# Shaping a minibinder against methylmalonyl-CoA epimerase

The target is a methylmalonyl-CoA epimerase from Gemmatimonadaceae, a type of enzyme that interconverts two stereoisomers of methylmalonyl-CoA.

Target sequence: MTEPVRRGTRIAHIGVAVRAIDELLPFMRDVLDMPEVPLGNSDGATIVGLASGDSLVELLEAQAEDTPIGKYVAKRGPGIHHVCFAVDDLDGMLQKCRDAGLRLIDETPRIGAEGKRIAFLHPSATGGVLVELSEY

The starting design is a 69-residue minibinder: MKPLLTIRIKDENGKVKEVIEVYYDEKKDQYEVDIYDLNENGEIMEFSANPKPDTFKTEEEVEEYLESL

Predicted starting complex, target first:
């Protein structure tokens, strides 16, 4: 068994909350020539990805107002919801975050919309920017 | 950091659908209220985190806010 290839920390995706996917998808797909990557649904949101090299922009549309993205858009309008960084060792990175005194939303990893292990940091840890970590 | 108060909101079937956590931030001298939606497995939904949680200066403001929910 060979050792895993280390890829380093990279932007995995930027999550963008929208009122409707159609409001932004044609610009990114048809004007910016970003290939569309359908990602299905998660936790009451329909998700469409748009590839930017090895990263994605994920458009997040609420399926109902009483869902996380629906509440976000109702309160704050559409916009960048979070940034996700992919890391080689999620458990190790989370321990580094704990050792640095950073608040976590997810104390243990869980499976996210892309089927990868993920965890969110609390925005107070990062100056009000919602940060997700995912594992390659 | 541990919350001062945790409130669990249940659906019609008795299953927890939301968790409300109240914190006091000593550095900013303010209260912070976080509200998280839970999925069918009792896990915080992926997009439930609010980049800018609601903050209040007094316990009375927090209590009034919680009652409005």

The target's site combines a helical face (Pro68, Lys71, Tyr72, Lys75, Arg76), strands (His81, Arg110, Phe120, Glu132) and loops (Asp43, Arg103, Ile105, His122, Leu130). The binder meets it with two strands and a long loop.

All structures and binding effects described here are computed predictions, not laboratory measurements. Each step mutates the current lead, initially the starting design, and is compared with it.

## Step 1: Y23H/Y65F

Given Y23H/Y65F, the model expects essentially unaltered binding. Histidine on the binder's second strand rests against target Arg103 as tyrosine did, so either ring appears to serve. Binder position 65, in the helix, gives up only a glancing contact with target Lys75.

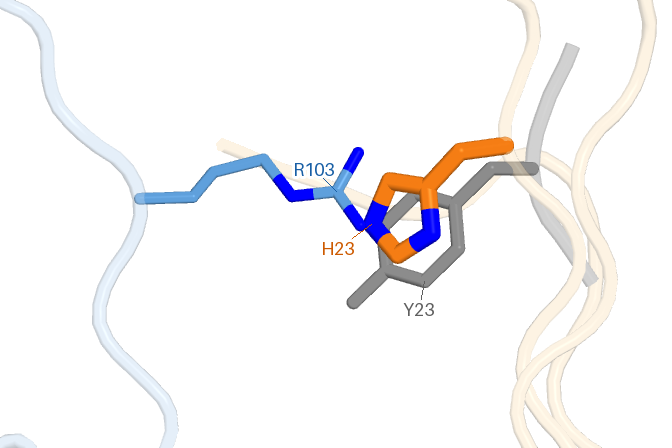
Y23H beside target Arg103, with the old side chain gray, the new one orange and target residues blue. Here and below, any dashes link polar atoms that lie close in one sampled model; only those that persist from model to model count as bonds in the text.

## Step 2: E18V/E46T

E18V/E46T is predicted to be neutral for binding. Binder Val18 forfeits a salt bridge to target Lys71. In the binder's loop, Thr46 touches less of the target than glutamate did, but adds a hydrogen bond to target Asp43 and removes a negative charge near target Glu132. Gains and losses may cancel.

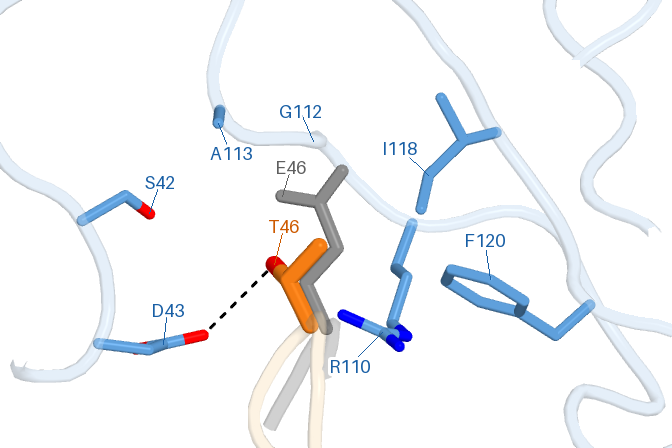
E46T among target residues including Asp43, Gly112, Ile118 and Phe120.

## Step 3: F47R/D54E

The complex bearing F47R/D54E is likely looser than with the current lead. Binder Phe47 occupies a largely hydrophobic pocket including target Ile47, Leu60 and Ile69, while binder Asp54 pairs with target Lys75. Burying arginine's charge could be costly, but the variant has no reliable placement to confirm this.

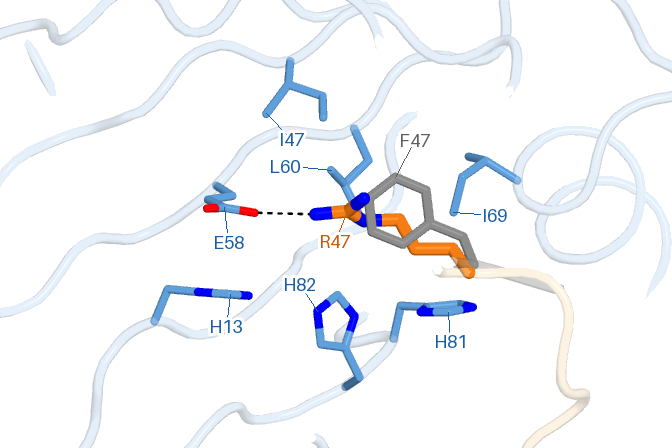
F47R with target Ile47, Leu60, Ile69, His81 and His82.

## Step 4: E18I/E43R/P51Y

Versus the current lead, the E18I/E43R/P51Y variant is probably the weaker binder. Its position on the target is uncertain. Binder Glu43 has no stable contact, and the salt bridge at 18 was expendable in step 2. Suspicion therefore falls on replacing binder Pro51, whose compact ring fits against target Tyr72 and Leu130.

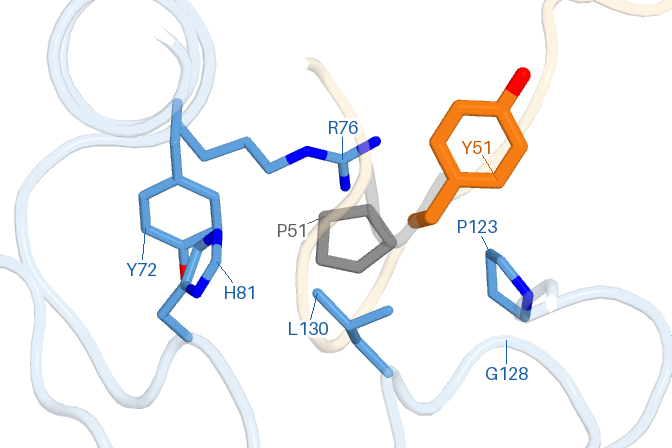
P51Y with target Tyr72, Arg76 and Leu130.

## Step 5: S48M/A49W

Predicted binding under S48M/A49W is preserved. The binder's loop rearranges: Met48 moves from target Pro68 to Pro123 and takes over Phe47's backbone hydrogen bond to target His81. Binder Trp49 lies against target Pro68, Lys71 and Tyr72, whereas alanine touched Leu130. The added bulk seems to trade contacts without net benefit.

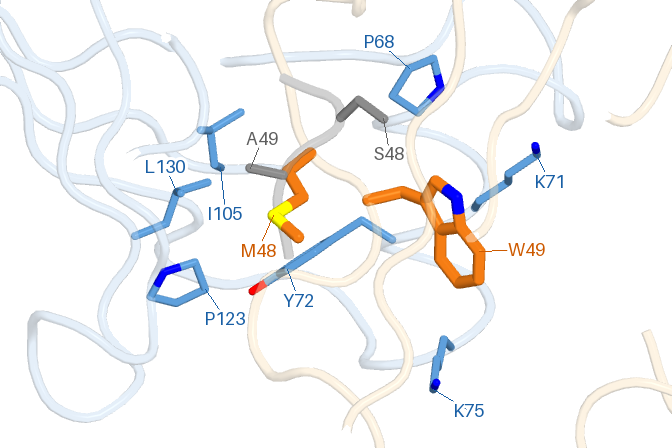
S48M/A49W near target Pro68, Tyr72 and Pro123, with the old binder laid onto the new pose.

## Step 6: E32A/A49V/P53D

Against the current lead, E32A/A49V/P53D is predicted to leave binding about unchanged. Binder Val49 finds suitably nonpolar partners in target Ile105 and Pro123, while binder Asp53 only grazes the surface. Possibly offsetting this, the binder loses Glu32's salt bridge to target Arg103 and Asn50's hydrogen bond to target Arg76.

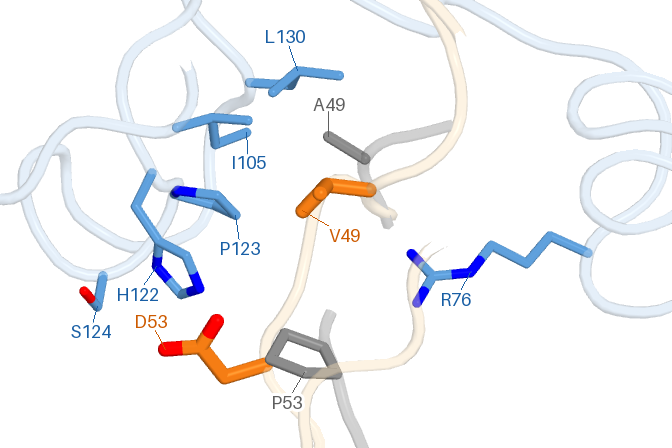
A49V and P53D with target Ile105, His122, Pro123 and Leu130.

## Step 7: I44M/E46R/K52Y

Given I44M/E46R/K52Y, the model expects much the same binding. Binder residues 44 and 52 hydrogen-bond through their backbones to target Arg110 and Arg76, which other side chains could allow, and binder Arg46 might suit target Glu132. The variant's placement is unreliable, however, so these remain conjectures.

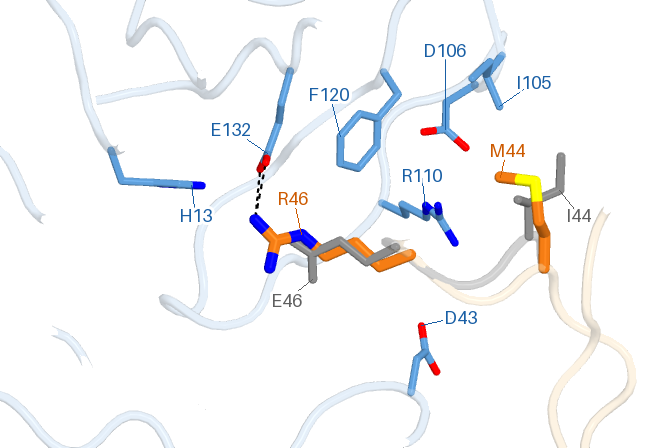
I44M and E46R with target Asp43, Arg110, Phe120 and Glu132.

## Step 8: E46Y/N50Y

E46Y/N50Y is expected to be neutral for binding. Binder Tyr46 replaces a like-charge approach to target Glu132 with a hydrogen bond. Binder Tyr50 exchanges asparagine's hydrogen bond to target Arg76 for contact with Lys71 and Tyr72. Attractive-looking contacts need not add up to a gain.

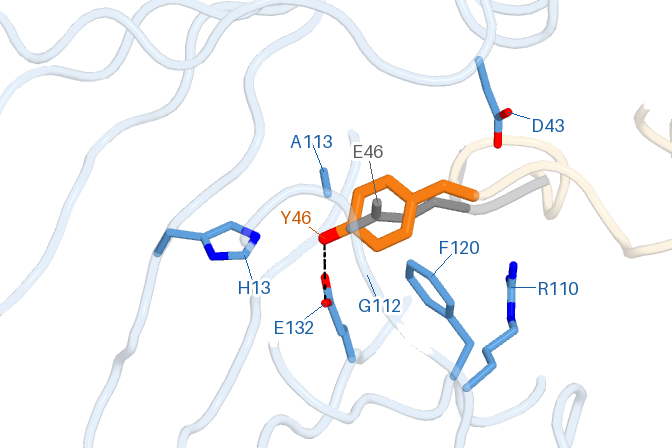
E46Y with target Gly112, Ala113, Phe120 and Glu132.

## Step 9: E18I/Y36S/I44D

The complex bearing E18I/Y36S/I44D is likely looser than with the current lead, and its geometry is unresolved. Besides losing the salt bridge at 18, the binder loses Tyr36, the third-strand ring covering target Ile105, and gains a charge at 44. Reduced hydrophobic cover is one possible cause.

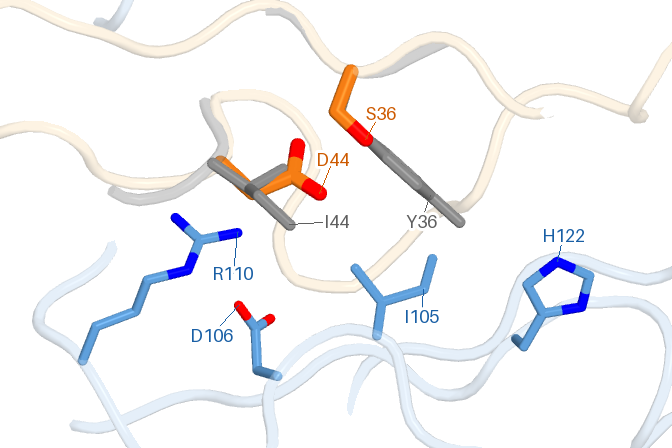
Y36S and I44D near target Ile105 and Arg110, with the variant laid onto the earlier pose.

## Step 10: I44T/M45F/F47V

Versus the current lead, the I44T/M45F/F47V variant is probably the weaker binder. Binder Met45 lies against target Asp43 and Pro68, where a rigid ring may fit poorly. The branched side chains at 44 and 47 could also alter the binder's loop. No dependable arrangement emerges to distinguish these explanations.

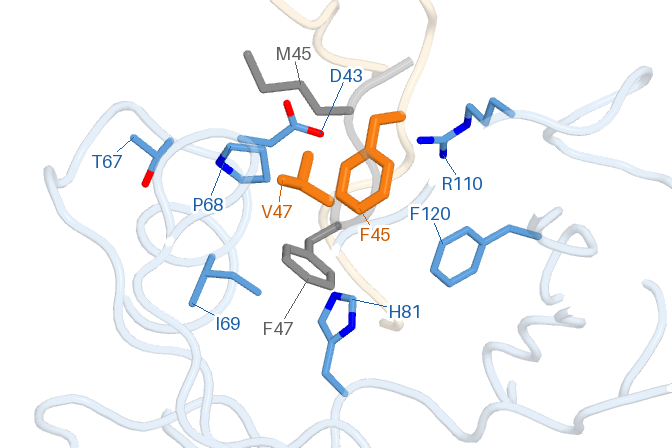
M45F and F47V near target Asp43, Pro68 and His81, with the variant laid onto the earlier pose.

## Step 11: E32P/A49I/N50Y

Predicted binding under E32P/A49I/N50Y is improved, and this variant becomes the current lead. Binder Ile49 reaches target Ile105 and Pro123. Binder Tyr50 lies along target Lys71, Tyr72 and Arg76 and hydrogen-bonds to the Tyr72 backbone. Binder Pro32 drops the salt bridge to target Arg103, which gains a hydrogen bond from binder Tyr36. Related mutations brought no gain in steps 6 and 8, so the combination may matter.

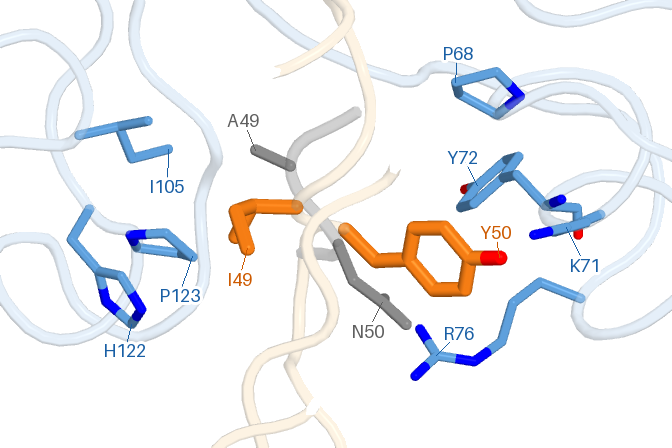
A49I and N50Y with target Lys71, Tyr72, Arg76, Ile105 and Pro123.

## Step 12: D37A/I44L/M45H

Against the current lead, D37A/I44L/M45H is predicted to make a far poorer binder. Alanine cannot reproduce binder Asp37's salt bridge to target Lys71, and histidine puts a ring at binder position 45, beside target Pro68. Either could hurt, but the variant cannot be placed with confidence.

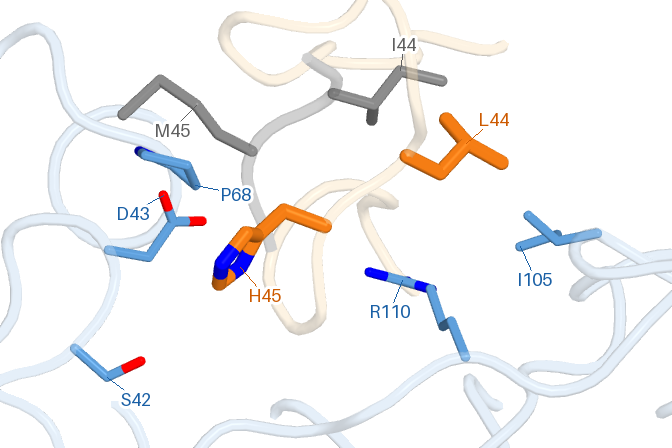
I44L and M45H with target Asp43, Pro68 and Arg110.

## Step 13: Y23K/N39R/M45Q

Given Y23K/N39R/M45Q, the model expects roughly unaltered binding. Binder Gln45 keeps methionine's contacts. Binder Arg39 gains a salt bridge to target Asp43 but approaches Arg110, and binder Lys23 replaces a hydrogen bond to target Arg103 with a like-charge encounter. Attraction and repulsion plausibly balance.

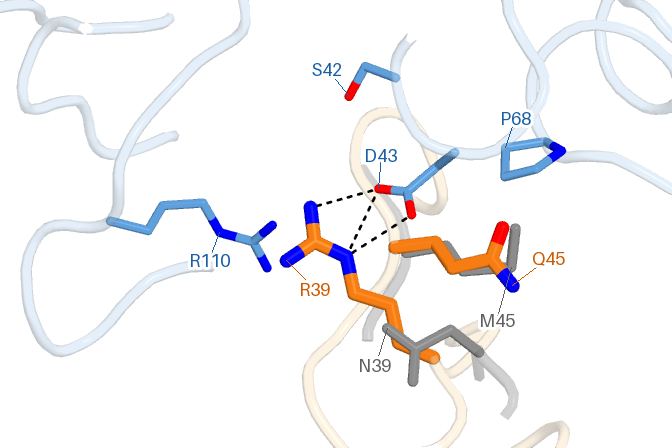
N39R and M45Q with target Asp43, Pro68 and Arg110.

## Step 14: D37F/S48Y/P53I

D37F/S48Y/P53I is predicted to be strongly unfavorable for binding, with no trustworthy structure of the complex. The binder loses Pro53, which rests on target Pro123, and gains two rings at positions near target Pro68. As in step 12, a large drop accompanies removal of binder Asp37, suggesting that its pairing with target Lys71 matters.

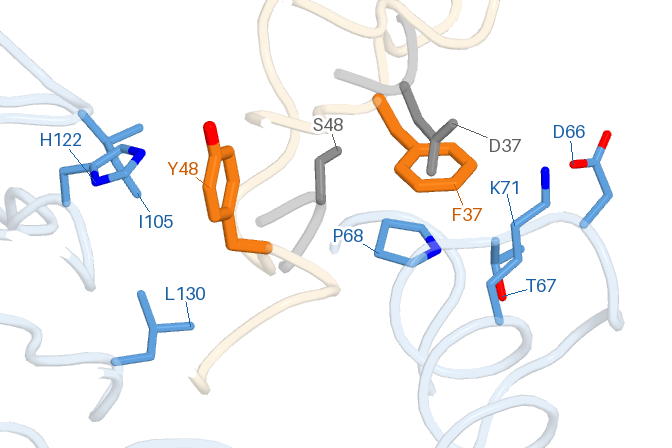
D37F and S48Y with target Pro68, Lys71 and Ile105.

## Step 15: M45A/F47G

The complex bearing M45A/F47G is likely tighter than with the current lead, which this variant replaces. Binder Ala45 still touches target Asp43 and Pro68, but Gly47 leaves phenylalanine's pocket largely vacant. Binder Ile49 gains a backbone hydrogen bond to target His81 and contact with Phe120. Glycine may let the loop settle in a way that arginine and valine do not, although its effect cannot be separated from alanine's.

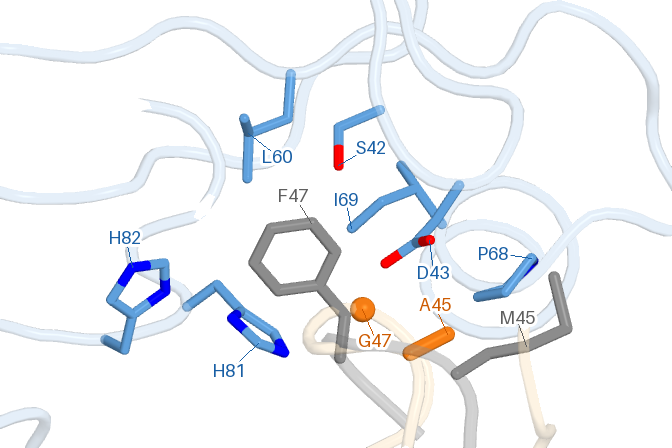
M45A and F47G with target Asp43, Leu60, Pro68, Ile69 and His81.

## Step 16: I44V/A45S/S48D

Versus the current lead, the I44V/A45S/S48D variant is probably a much weaker binder. The first two mutations are modest, while the third introduces a charge where binder Ser48 skims target Pro68. Desolvating that charge might be costly, but the placement is too uncertain to explain the drop.

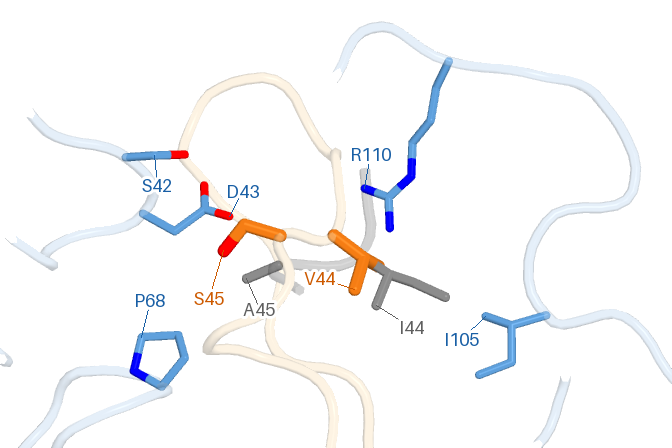
I44V and A45S near target Asp43, Pro68 and Arg110, with the variant laid onto the earlier pose.

## Step 17: Y23R/I49A/Y50S

Predicted binding under Y23R/I49A/Y50S is severely impaired. Binder Ile49 covers target Ile105, Phe120 and Leu130, and binder Tyr50 lies along the target's helix. Shrinking both presumably strips away this cover, while binder Arg23 could repel target Arg103. The model offers no convincing arrangement to check.

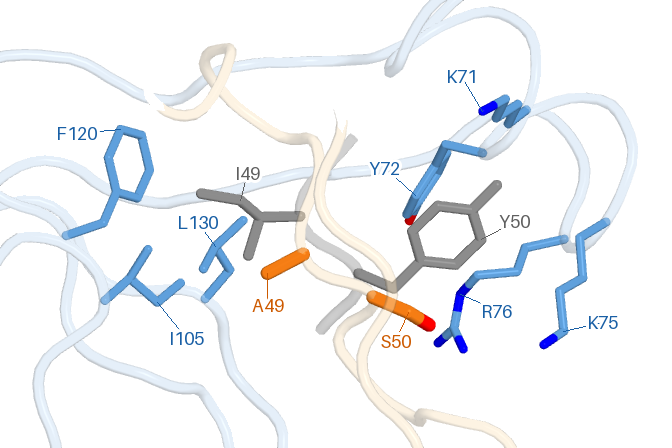
I49A and Y50S with target Tyr72, Arg76, Ile105, Phe120 and Leu130.

## Step 18: D34N/A45L

Against the current lead, D34N/A45L is predicted to make a far poorer binder. Binder Asp34, on the third strand, forms a salt bridge with target Arg103 and a hydrogen bond with His122. Neutral asparagine cannot keep the salt bridge, a plausible cause, although the complex is poorly defined and binder Leu45 may contribute.

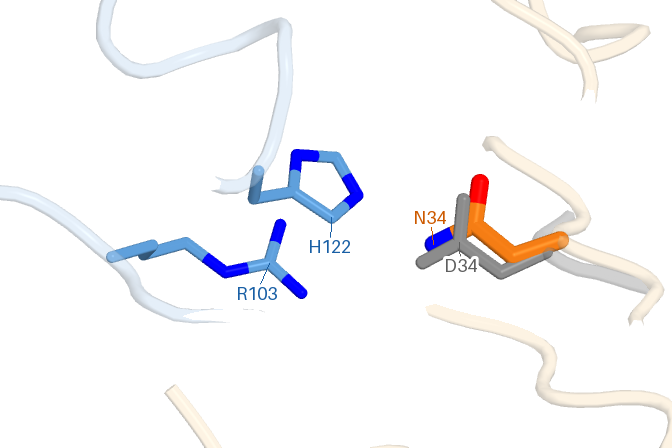
D34N near target Arg103 and His122, with the variant laid onto the earlier pose.

## Step 19: Y23H/P32T

Given Y23H/P32T, the model expects improved binding, and the variant becomes the current lead. Binder His23 retains tyrosine's contacts with target Arg103. Binder Thr32 hydrogen-bonds to that arginine and touches target His122, where proline had no stable contact. Elsewhere, binder Lys28, Pro51 and Lys52 gain hydrogen bonds. Threonine, which also suits a strand better than proline, is the likelier contributor, since Y23H brought no gain in step 1.

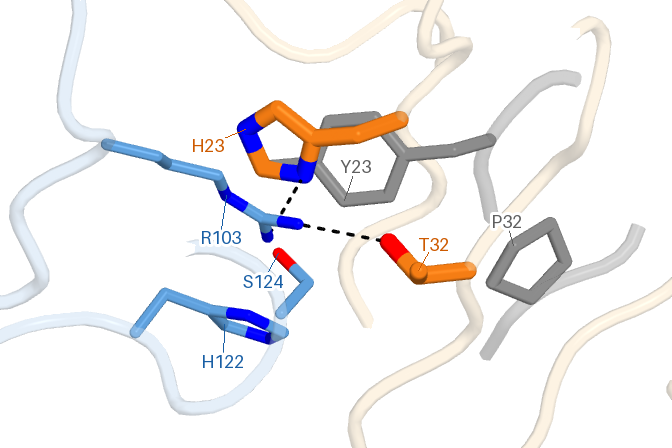
Y23H and P32T with target Arg103, His122 and Ser124.

## The final design

The best design carries Y23H/E32T/M45A/F47G/A49I/N50Y, accumulated in steps 11, 15 and 19. It is predicted to bind far better than the starting design, with a confidently modelled interface.

Final sequence: MKPLLTIRIKDENGKVKEVIEVHYDEKKDQYTVDIYDLNENGEIAEGSIYPKPDTFKTEEEVEEYLESL

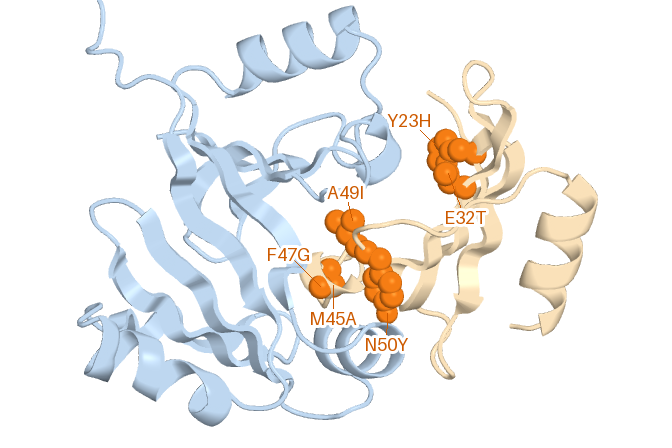
The final complex, with the target pale blue, the binder pale orange and side chains that differ from the start as orange spheres.

## What this target wants

Because the mutations come in groups, preferences at single positions are inferences. The predictions favor a hydrophobic isoleucine at binder position 49, against target Ile105, Phe120 and Leu130, together with tyrosine at 50 and proline at 51 against target Tyr72. Small residues at binder positions 45 and 47 are favored as a pair, even at the cost of leaving a pocket unfilled.

On the binder's strands, the predictions favor Asp34 and a hydrogen-bonding Thr32 facing target Arg103 and His122, histidine or tyrosine at 23, and Asp37 opposite target Lys71. Binder position 46 tolerates varied chemistry, and the salt bridge at 18 appears dispensable.

The predictions argue against removing the binder's charges at 34 or 37, shrinking 49 and 50 together, or replacing Pro51 with tyrosine. More tentatively, they disfavor rings at 45, arginine or valine at 47, and aspartate at 44 or 48.